Researcher: The target is a phosphoesterase from Chloroflexota, with the sequence: MKLAILSDTHDHIWRVDSILPQLAEVDAILHCGDLCSPFLLRKLAAGVQGKPIHVVWGNNDGDRQLLTVAAAEAGNVYLHGDFADLTLGGVRIALTHYPQVARAVAQSGAYDLVCYGHDHRLHQETLGRTLLLNPGELFGGLTGRSTYALYHTESRKAVILDVP

The starting minibinder is: RLRPEEVIERLEQLRERVRRNPDLPSLYRILDIYEAPGGSDSDQDKLLETVEDGRDFYRRQGKYRAVEIIEEVIEVLRQ

Folding the sequences together gives this model.
Amino acid sequence: MKLAILSDTHDHIWRVDSILPQLAEVDAILHCGDLCSPFLLRKLAAGVQGKPIHVVWGNNDGDRQLLTVAAAEAGNVYLHGDFADLTLGGVRIALTHYPQVARAVAQSGAYDLVCYGHDHRLHQETLGRTLLLNPGELFGGLTGRSTYALYHTESRKAVILDVP
Amino acid sequence: RLRPEEVIERLEQLRERVRRNPDLPSLYRILDIYEAPGGSDSDQDKLLETVEDGRDFYRRQGKYRAVEIIEEVIEVLRQ
């Protein structure tokens, strides 16, 4: 399976719009939190040709009632609360927004991939058999660099892609 | 018809009303990103589509005060 891994979109609807064609080509989309709005979530969900989107909450995802309704209307958005435990393409994956939780989970050895966000900084680290991954911020405004990751479950490798 | 700089000025006049609505903090941020240097016609069209979709969603949720503000933003963006 081919997975797109995003985080920290912070309502940058133009950055999301620019990559919708690429996102529509993957098998699933993982969002590590800080969407932050129904405007952004609805645009993302509508633009990926029904591909499943798995979301965990970030600290700035404030209107969770409206986000829950938006996800239900879209039909392809799966909200996991503060932590997601997934198996996709034979790969056991944890999603959490918070770096400290992500590192502890990666150190446990229970997962093949642990994805996180929050600090907006790109990070890849192998801890035993676990890849610890922050795809960076799609927002781009905090670091000056807008990024997301592509992950291939067969190779268990991630590639970082810049968004212009 | 308004020039892009006139659109930005009209949106600035709406920012406080958007900011004060508890259901629209994200629209305030989206407008702030748009107004950062060099809003363009292509960006305006994409914003309009997003805001119109959001208006319809908020209306279905009974957020009528938010819808009134969103509709004013739409009117400016259509100029």
């Amino acid at each position: 399976m081919k997975l797109a891994i995003l985080s920290d979109t912070h309502d940058h609807i133009w950055r999301v719009d620019s990559i919708l064609p690429q996102l529509a080509e993957v098998d699933a989309i993982l969002h590590c939190g800080d969407l932050c709005s129904p405007f952004l979530l609805r645009k993302l969900a509508a633009g990926v040709q029904g591909k499943p989107i798995h979301v965990v909450w970030g600290n700035n995802d404030g209107d969770r009632q409206l986000l829950t309704v938006a996800a239900a209307e879209a039909g392809n958005v799966y909200l996991h609360g503060d932590f997601a435990d997934l198996t996709l393409g034979g790969v056991r994956i944890a999603l959490t927004h918070y770096p400290q939780v992500a590192r502890a989970v990666a150190q446990s050895g229970a997962y093949d991939l642990v994805c996180y966000g929050h600090d907006h900084r790109l990070h890849q680290e192998t801890l035993g058999r676990t890849l610890l991954l922050n795809p960076g911020e799609l927002f781009g405004g905090l670091t000056g660099r807008s990024t997301y990751a592509l992950y291939h479950t067969e190779s268990r490798k991630a590639v970082i892609l810049d968004v212009p | 018809r308004l020039r892009p700089e006139e659109v930005i000025e009209r949106l600035e006049q709406l920012r406080e009303r958007v900011r004060r609505n508890p259901d629209l903090p994200s629209l305030y941020r989206i407008l702030d990103i748009y107004e950062a240097p060099g809003g363009s016609d292509s960006d305006q069209d994409k914003l309009l589509e997003t805001v119109e979709d959001g208006r319809d969603f908020y209306r279905r949720q009974g957020k009528y005060r938010a819808v009134e503000i969103i509709e004013e933003v739409i009117e400016v963006l259509r100029q």

Modeller: All structures and binding effects here are computed predictions, not measurements.

Researcher: Would one expect a candidate with the binder replacements R29I, D53L and F57N to bind less well than the start?

Modeller: Yes, much weaker binding is expected. In the start, binder R29 on helix 2 grazes target H10. On helix 3, binder D53 forms a salt bridge with target R42, and binder F57 rests against target P38, R42, L66, V69, A70 and E73. Polar asparagine probably covers that largely nonpolar patch poorly, but the candidate has no reliable pose and the replacements' effects cannot be separated.

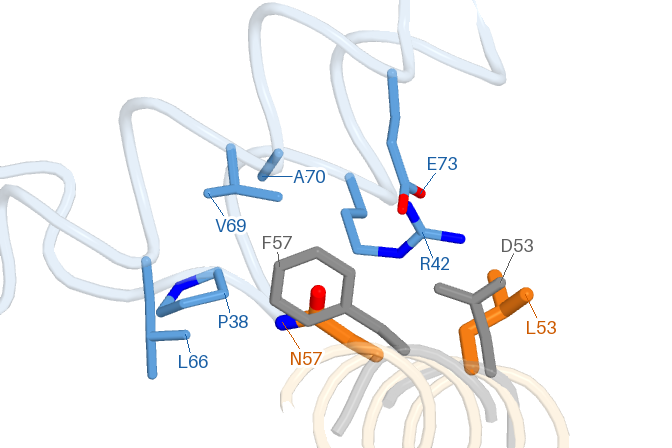
F57N and D53L are overlaid on the earlier pose, with old side chains gray, new ones orange, and target P38, R42, L66, V69, A70 and E73 blue. These views use one predicted model apiece and draw its polar contacts as dashes; some don't hold up in repeat predictions, and the text doesn't count them.

Researcher: Does combining I33H, Y34F and Y58S help or hurt?

Modeller: It hurts predicted binding. On helix 2, binder H33 keeps isoleucine's contacts with target H12, W14 and F139 and adds a hydrogen bond to the target's H10 backbone, while binder F34 still meets target W14. On helix 3, binder Y58 lies against target F39 and L66, whereas serine hardly reaches F39. That lost packing may contribute, though it is not isolated.

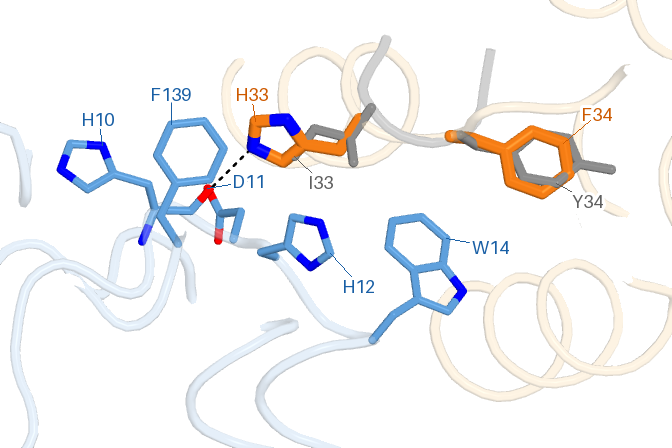
I33H and Y34F appear with target H10, H12, W14 and F139.

Researcher: How does I33L alone change binding?

Modeller: It erodes modelled binding. Leucine keeps target H12 and W14 but trades F139 for I13. Binder I30 also loses target D11, and binder Y34 and K46 lose target W14. Leucine is similarly hydrophobic, so its different branching may unsettle the neighbouring packing. The start remains the current lead.

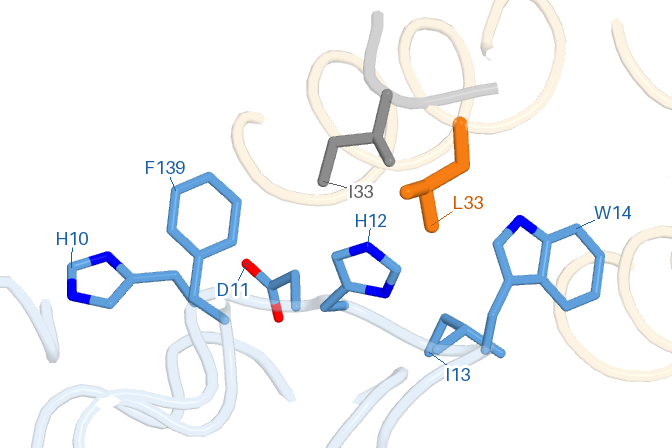
I33L appears with target H12, I13, W14 and F139.

Researcher: What's the binding verdict on K46I?

Modeller: Favorable: stronger binding is predicted. On binder helix 3, lysine lies against target W14 and D17 and forms a salt bridge with D17. Isoleucine gives up the bridge, keeps both packing contacts and adds target I13. Extra hydrophobic packing seems worth more here than the charge pair. This candidate becomes the current lead.

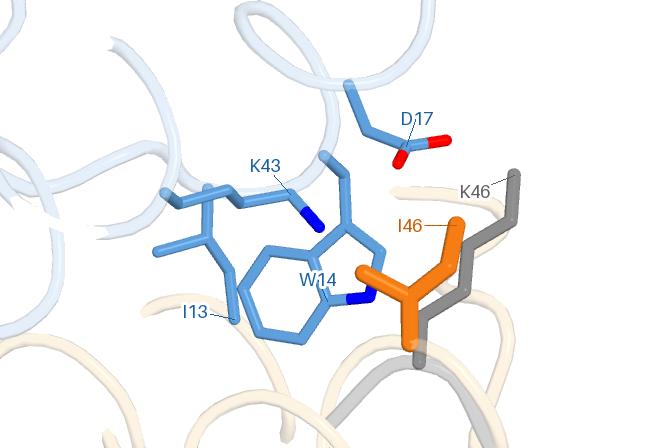
K46I is shown beside target I13, W14, D17 and K43.

Researcher: Quick question: does I70A make it bind better?

Modeller: No, it is predicted to bind worse. Binder I70, on helix 4, just brushes target F39, and alanine makes no lasting target contact. So faint a contact hardly explains the loss; the larger side chain may also support the binder's own fold.

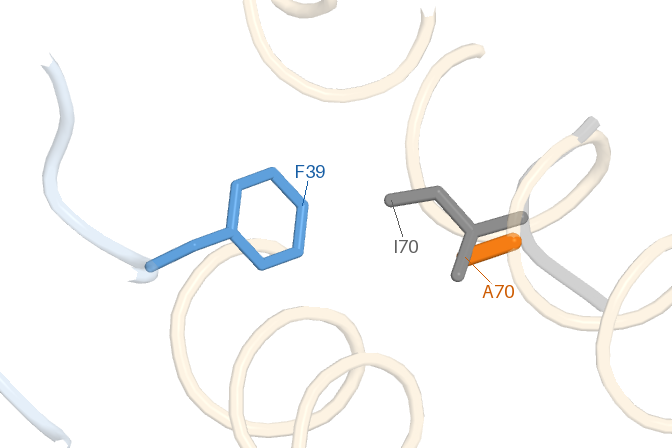
I70A is shown with target F39.

Researcher: Would one anticipate weaker binding from I70M than from the current lead?

Modeller: No, comparable binding is anticipated. Methionine settles against target F39 more fully than isoleucine does, without clear benefit. Taken with alanine, this suggests that the position needs nonpolar bulk but tolerates different shapes. The current lead keeps I70.

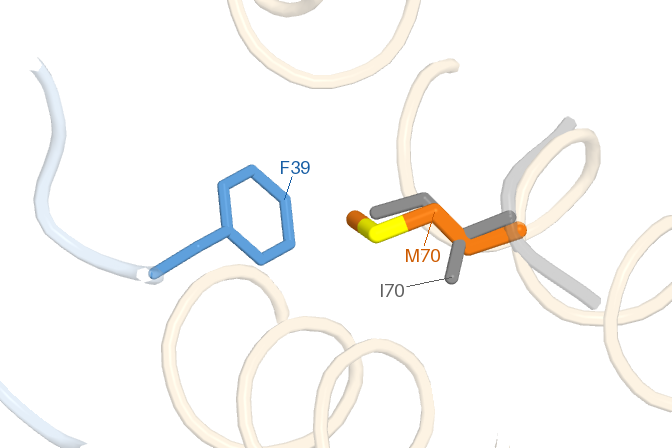
I70M is shown with target F39.

Researcher: Do S42V, L47K and F57D together help or hurt?

Modeller: They hurt predicted binding severely. All sit on binder helix 3, where S42 skims target W14, L47 leans on it, and F57 covers the target patch around L66 and V69. No dependable pose emerges for the candidate. Putting charges where leucine and phenylalanine meet nonpolar surface is a plausible cause, since burying a charge means stripping away its water.

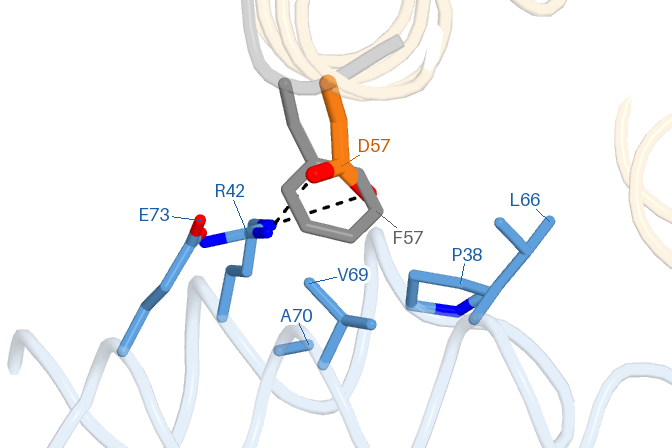
F57D appears with target P38, R42, L66, V69, A70 and E73.

Researcher: Briefly, what does S26G do to binding?

Modeller: It boosts computed binding. Binder S26, on helix 2, rests against target S37, while glycine only grazes target D11, S37 and F39. Elsewhere, binder L24 gains contact with target F39, and binder R29 with target C36. Removing the side chain may let its neighbours settle closer. S26G joins K46I in the current lead.

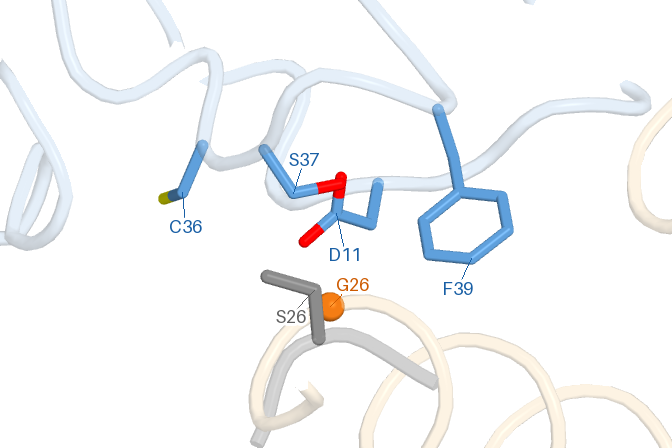
S26G is shown among target D11, C36, S37 and F39.

Researcher: What's the verdict on D23E, L47Y and F57D?

Modeller: Unfavorable: far weaker binding is predicted. Binder D23, in a loop, sits near the like-charged target D63, and glutamate retains that charge. Tyrosine adds bulk where binder L47 meets target W14, and aspartate again removes the ring of binder F57. The last is a likely contributor, but the candidate cannot be placed reliably, so its contacts are unknown.

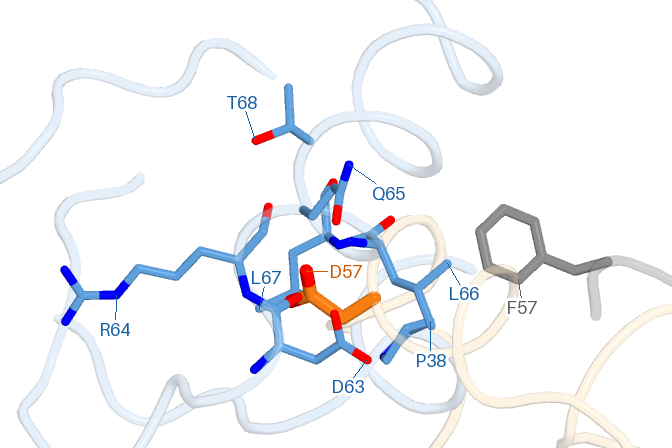
F57D is overlaid on the earlier pose, with target residues including P38, D63 and L66.

Researcher: Does a candidate with D32S, P37R and Q44R bind better?

Modeller: Yes, predicted binding goes up. On binder helix 2, P37 has no stable target contact, whereas arginine lies against target H12 and W14. Binder positions 32, on helix 2, and 44, on helix 3, make no lasting contact before or after. Binder D43 gains packing against target W14 as binder S42 loses it, and binder R29 leaves target C36.

Arginine suits aromatic neighbours, and removing proline may steady the helix, but the group also makes the binder more positive, so no single replacement gets the credit. All three enter the current lead.

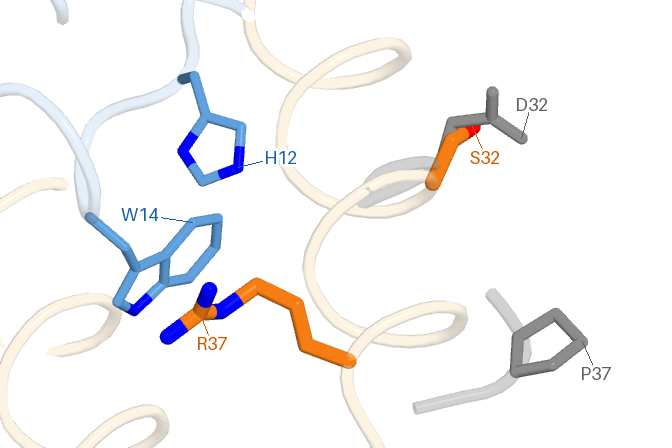
P37R and D32S appear with target H12 and W14, the old binder overlaid on the new pose.

Researcher: Should I30V be expected to weaken binding?

Modeller: No, similar binding is expected. Binder I30, on helix 2, touches target D11, I13, W14 and F39, and the shorter valine retains I13 and W14. Binder R29 picks up packing against target D11, while binder L24 loses target F39. The retained hydrophobic contacts may be the ones that matter most. The current lead keeps I30.

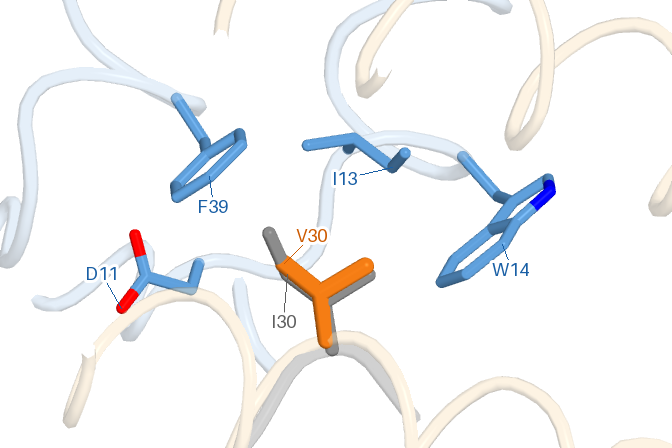
I30V is shown among target D11, I13, W14 and F39.

Researcher: Does the combination of V51M, G54F and F57I help or hurt?

Modeller: It hurts, in the prediction. On binder helix 3, V51 and G54 scarcely reach target F39. Methionine now rests on it, and the new phenylalanine meets target P38, F39 and R42. However, binder I57 keeps only target R42, losing the patch around L66 and V69. Binder L24 and I46 also lose target F39 and I13 respectively, although binder D23 escapes the like charge of target D63. Added bulk nearby apparently does not make up for those losses.

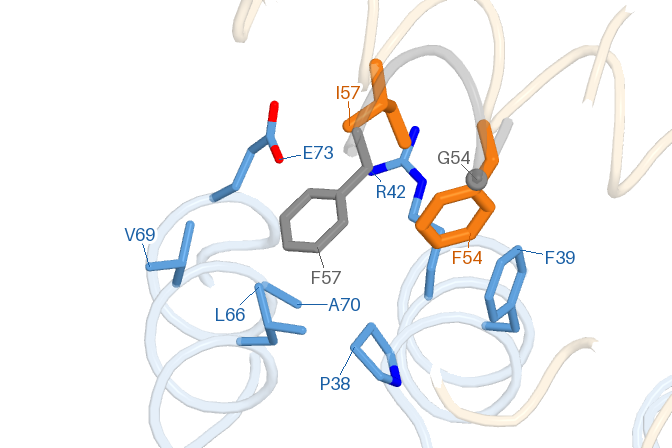
F57I and G54F appear with target P38, F39, R42, L66, V69, A70 and E73.

Researcher: In short, how does D53Y change binding?

Modeller: It leaves modelled binding about as it is. Tyrosine exchanges the salt bridge to target R42 for a backbone hydrogen bond with that residue and packing against target R42 and A46. Binder R37 also comes near the like-charged target R15. The gains and losses may cancel, and the current lead keeps D53.

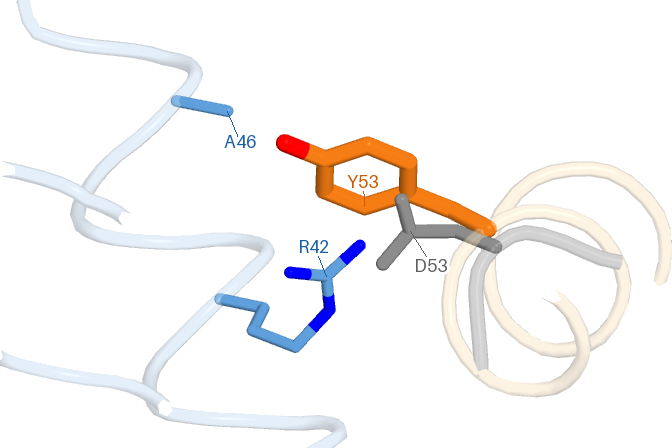
D53Y is shown beside target R42 and A46.

Researcher: What's the binding verdict on R29M?

Modeller: Indifferent: no real change is predicted. In the current lead, binder R29 forms a salt bridge with target D11. Methionine instead lies along target H10, D11 and F139, so packing seems able to stand in for the charge pair. The replacement is not carried forward.

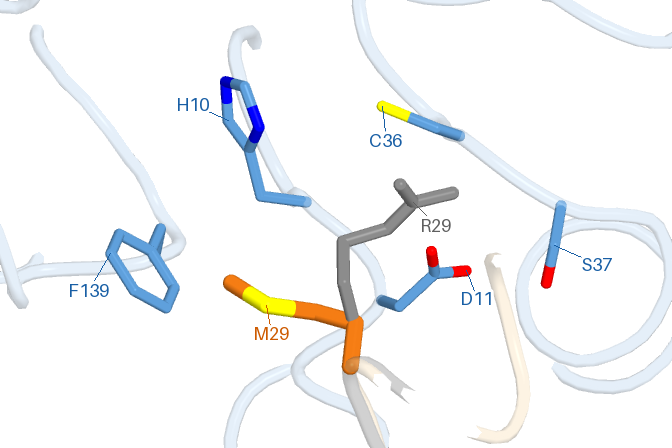
R29M appears with target H10, D11, C36, S37 and F139.

Researcher: Quick question: do L24D, Y34E and D53P improve binding?

Modeller: No, predicted binding is much worse. In the current lead, loop residue L24 contacts target F39, binder Y34 contacts target W14, and binder D53 pairs with target R42. The candidate has no trustworthy pose. Acidic side chains probably suit those aromatic surfaces poorly, and proline may disrupt helix 3, but their shares of the loss are unknown.

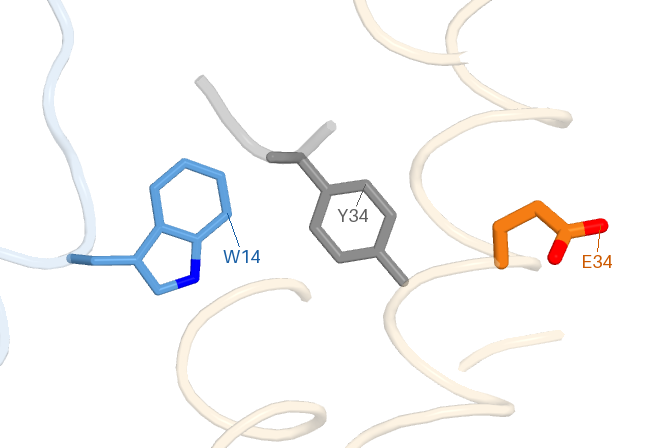
Y34E is overlaid on the earlier pose beside target W14.

Researcher: Which candidate ranks best overall?

Modeller: The one carrying S26G, D32S, P37R, Q44R and K46I. It has a confidently modelled interface and is predicted to bind far better than the start. Its sequence is: RLRPEEVIERLEQLRERVRRNPDLPGLYRILSIYEARGGSDSDRDILLETVEDGRDFYRRQGKYRAVEIIEEVIEVLRQ

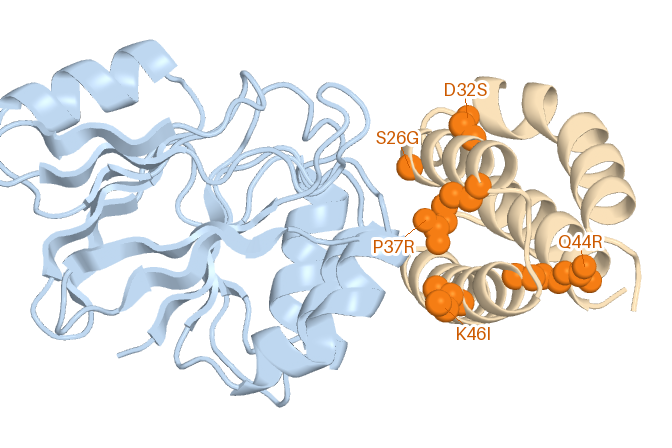
The whole final complex shows the target in pale blue and the binder in pale orange, with side chains that differ from the start as orange spheres.

Researcher: What does this target want from a binder?

Modeller: The predictions favor nonpolar cover for target I13, W14 and F39, supplied by binder L24, L27, I30, I33, Y34, I46, L47 and T50. Isoleucine is preferred over lysine at binder position 46 and over leucine at 33, while valine suffices at 30. Glycine is favored over serine at 26, and isoleucine or methionine over alanine at 70. Binder R37, beside target H12 and W14, is supported only together with binder S32 and R44.

They also appear to favor aromatic binder residues at 57 and 58, facing the target surface around F39, L66 and V69. Every candidate replacing either ranks lower, though always with other replacements present. The salt bridges from binder positions 29 and 53 can give way to methionine and tyrosine packing with little predicted change. The combined replacements suggest avoiding charges at binder positions 24, 34, 47 and 57, small polar residues at 57 and 58, and proline within helix 3.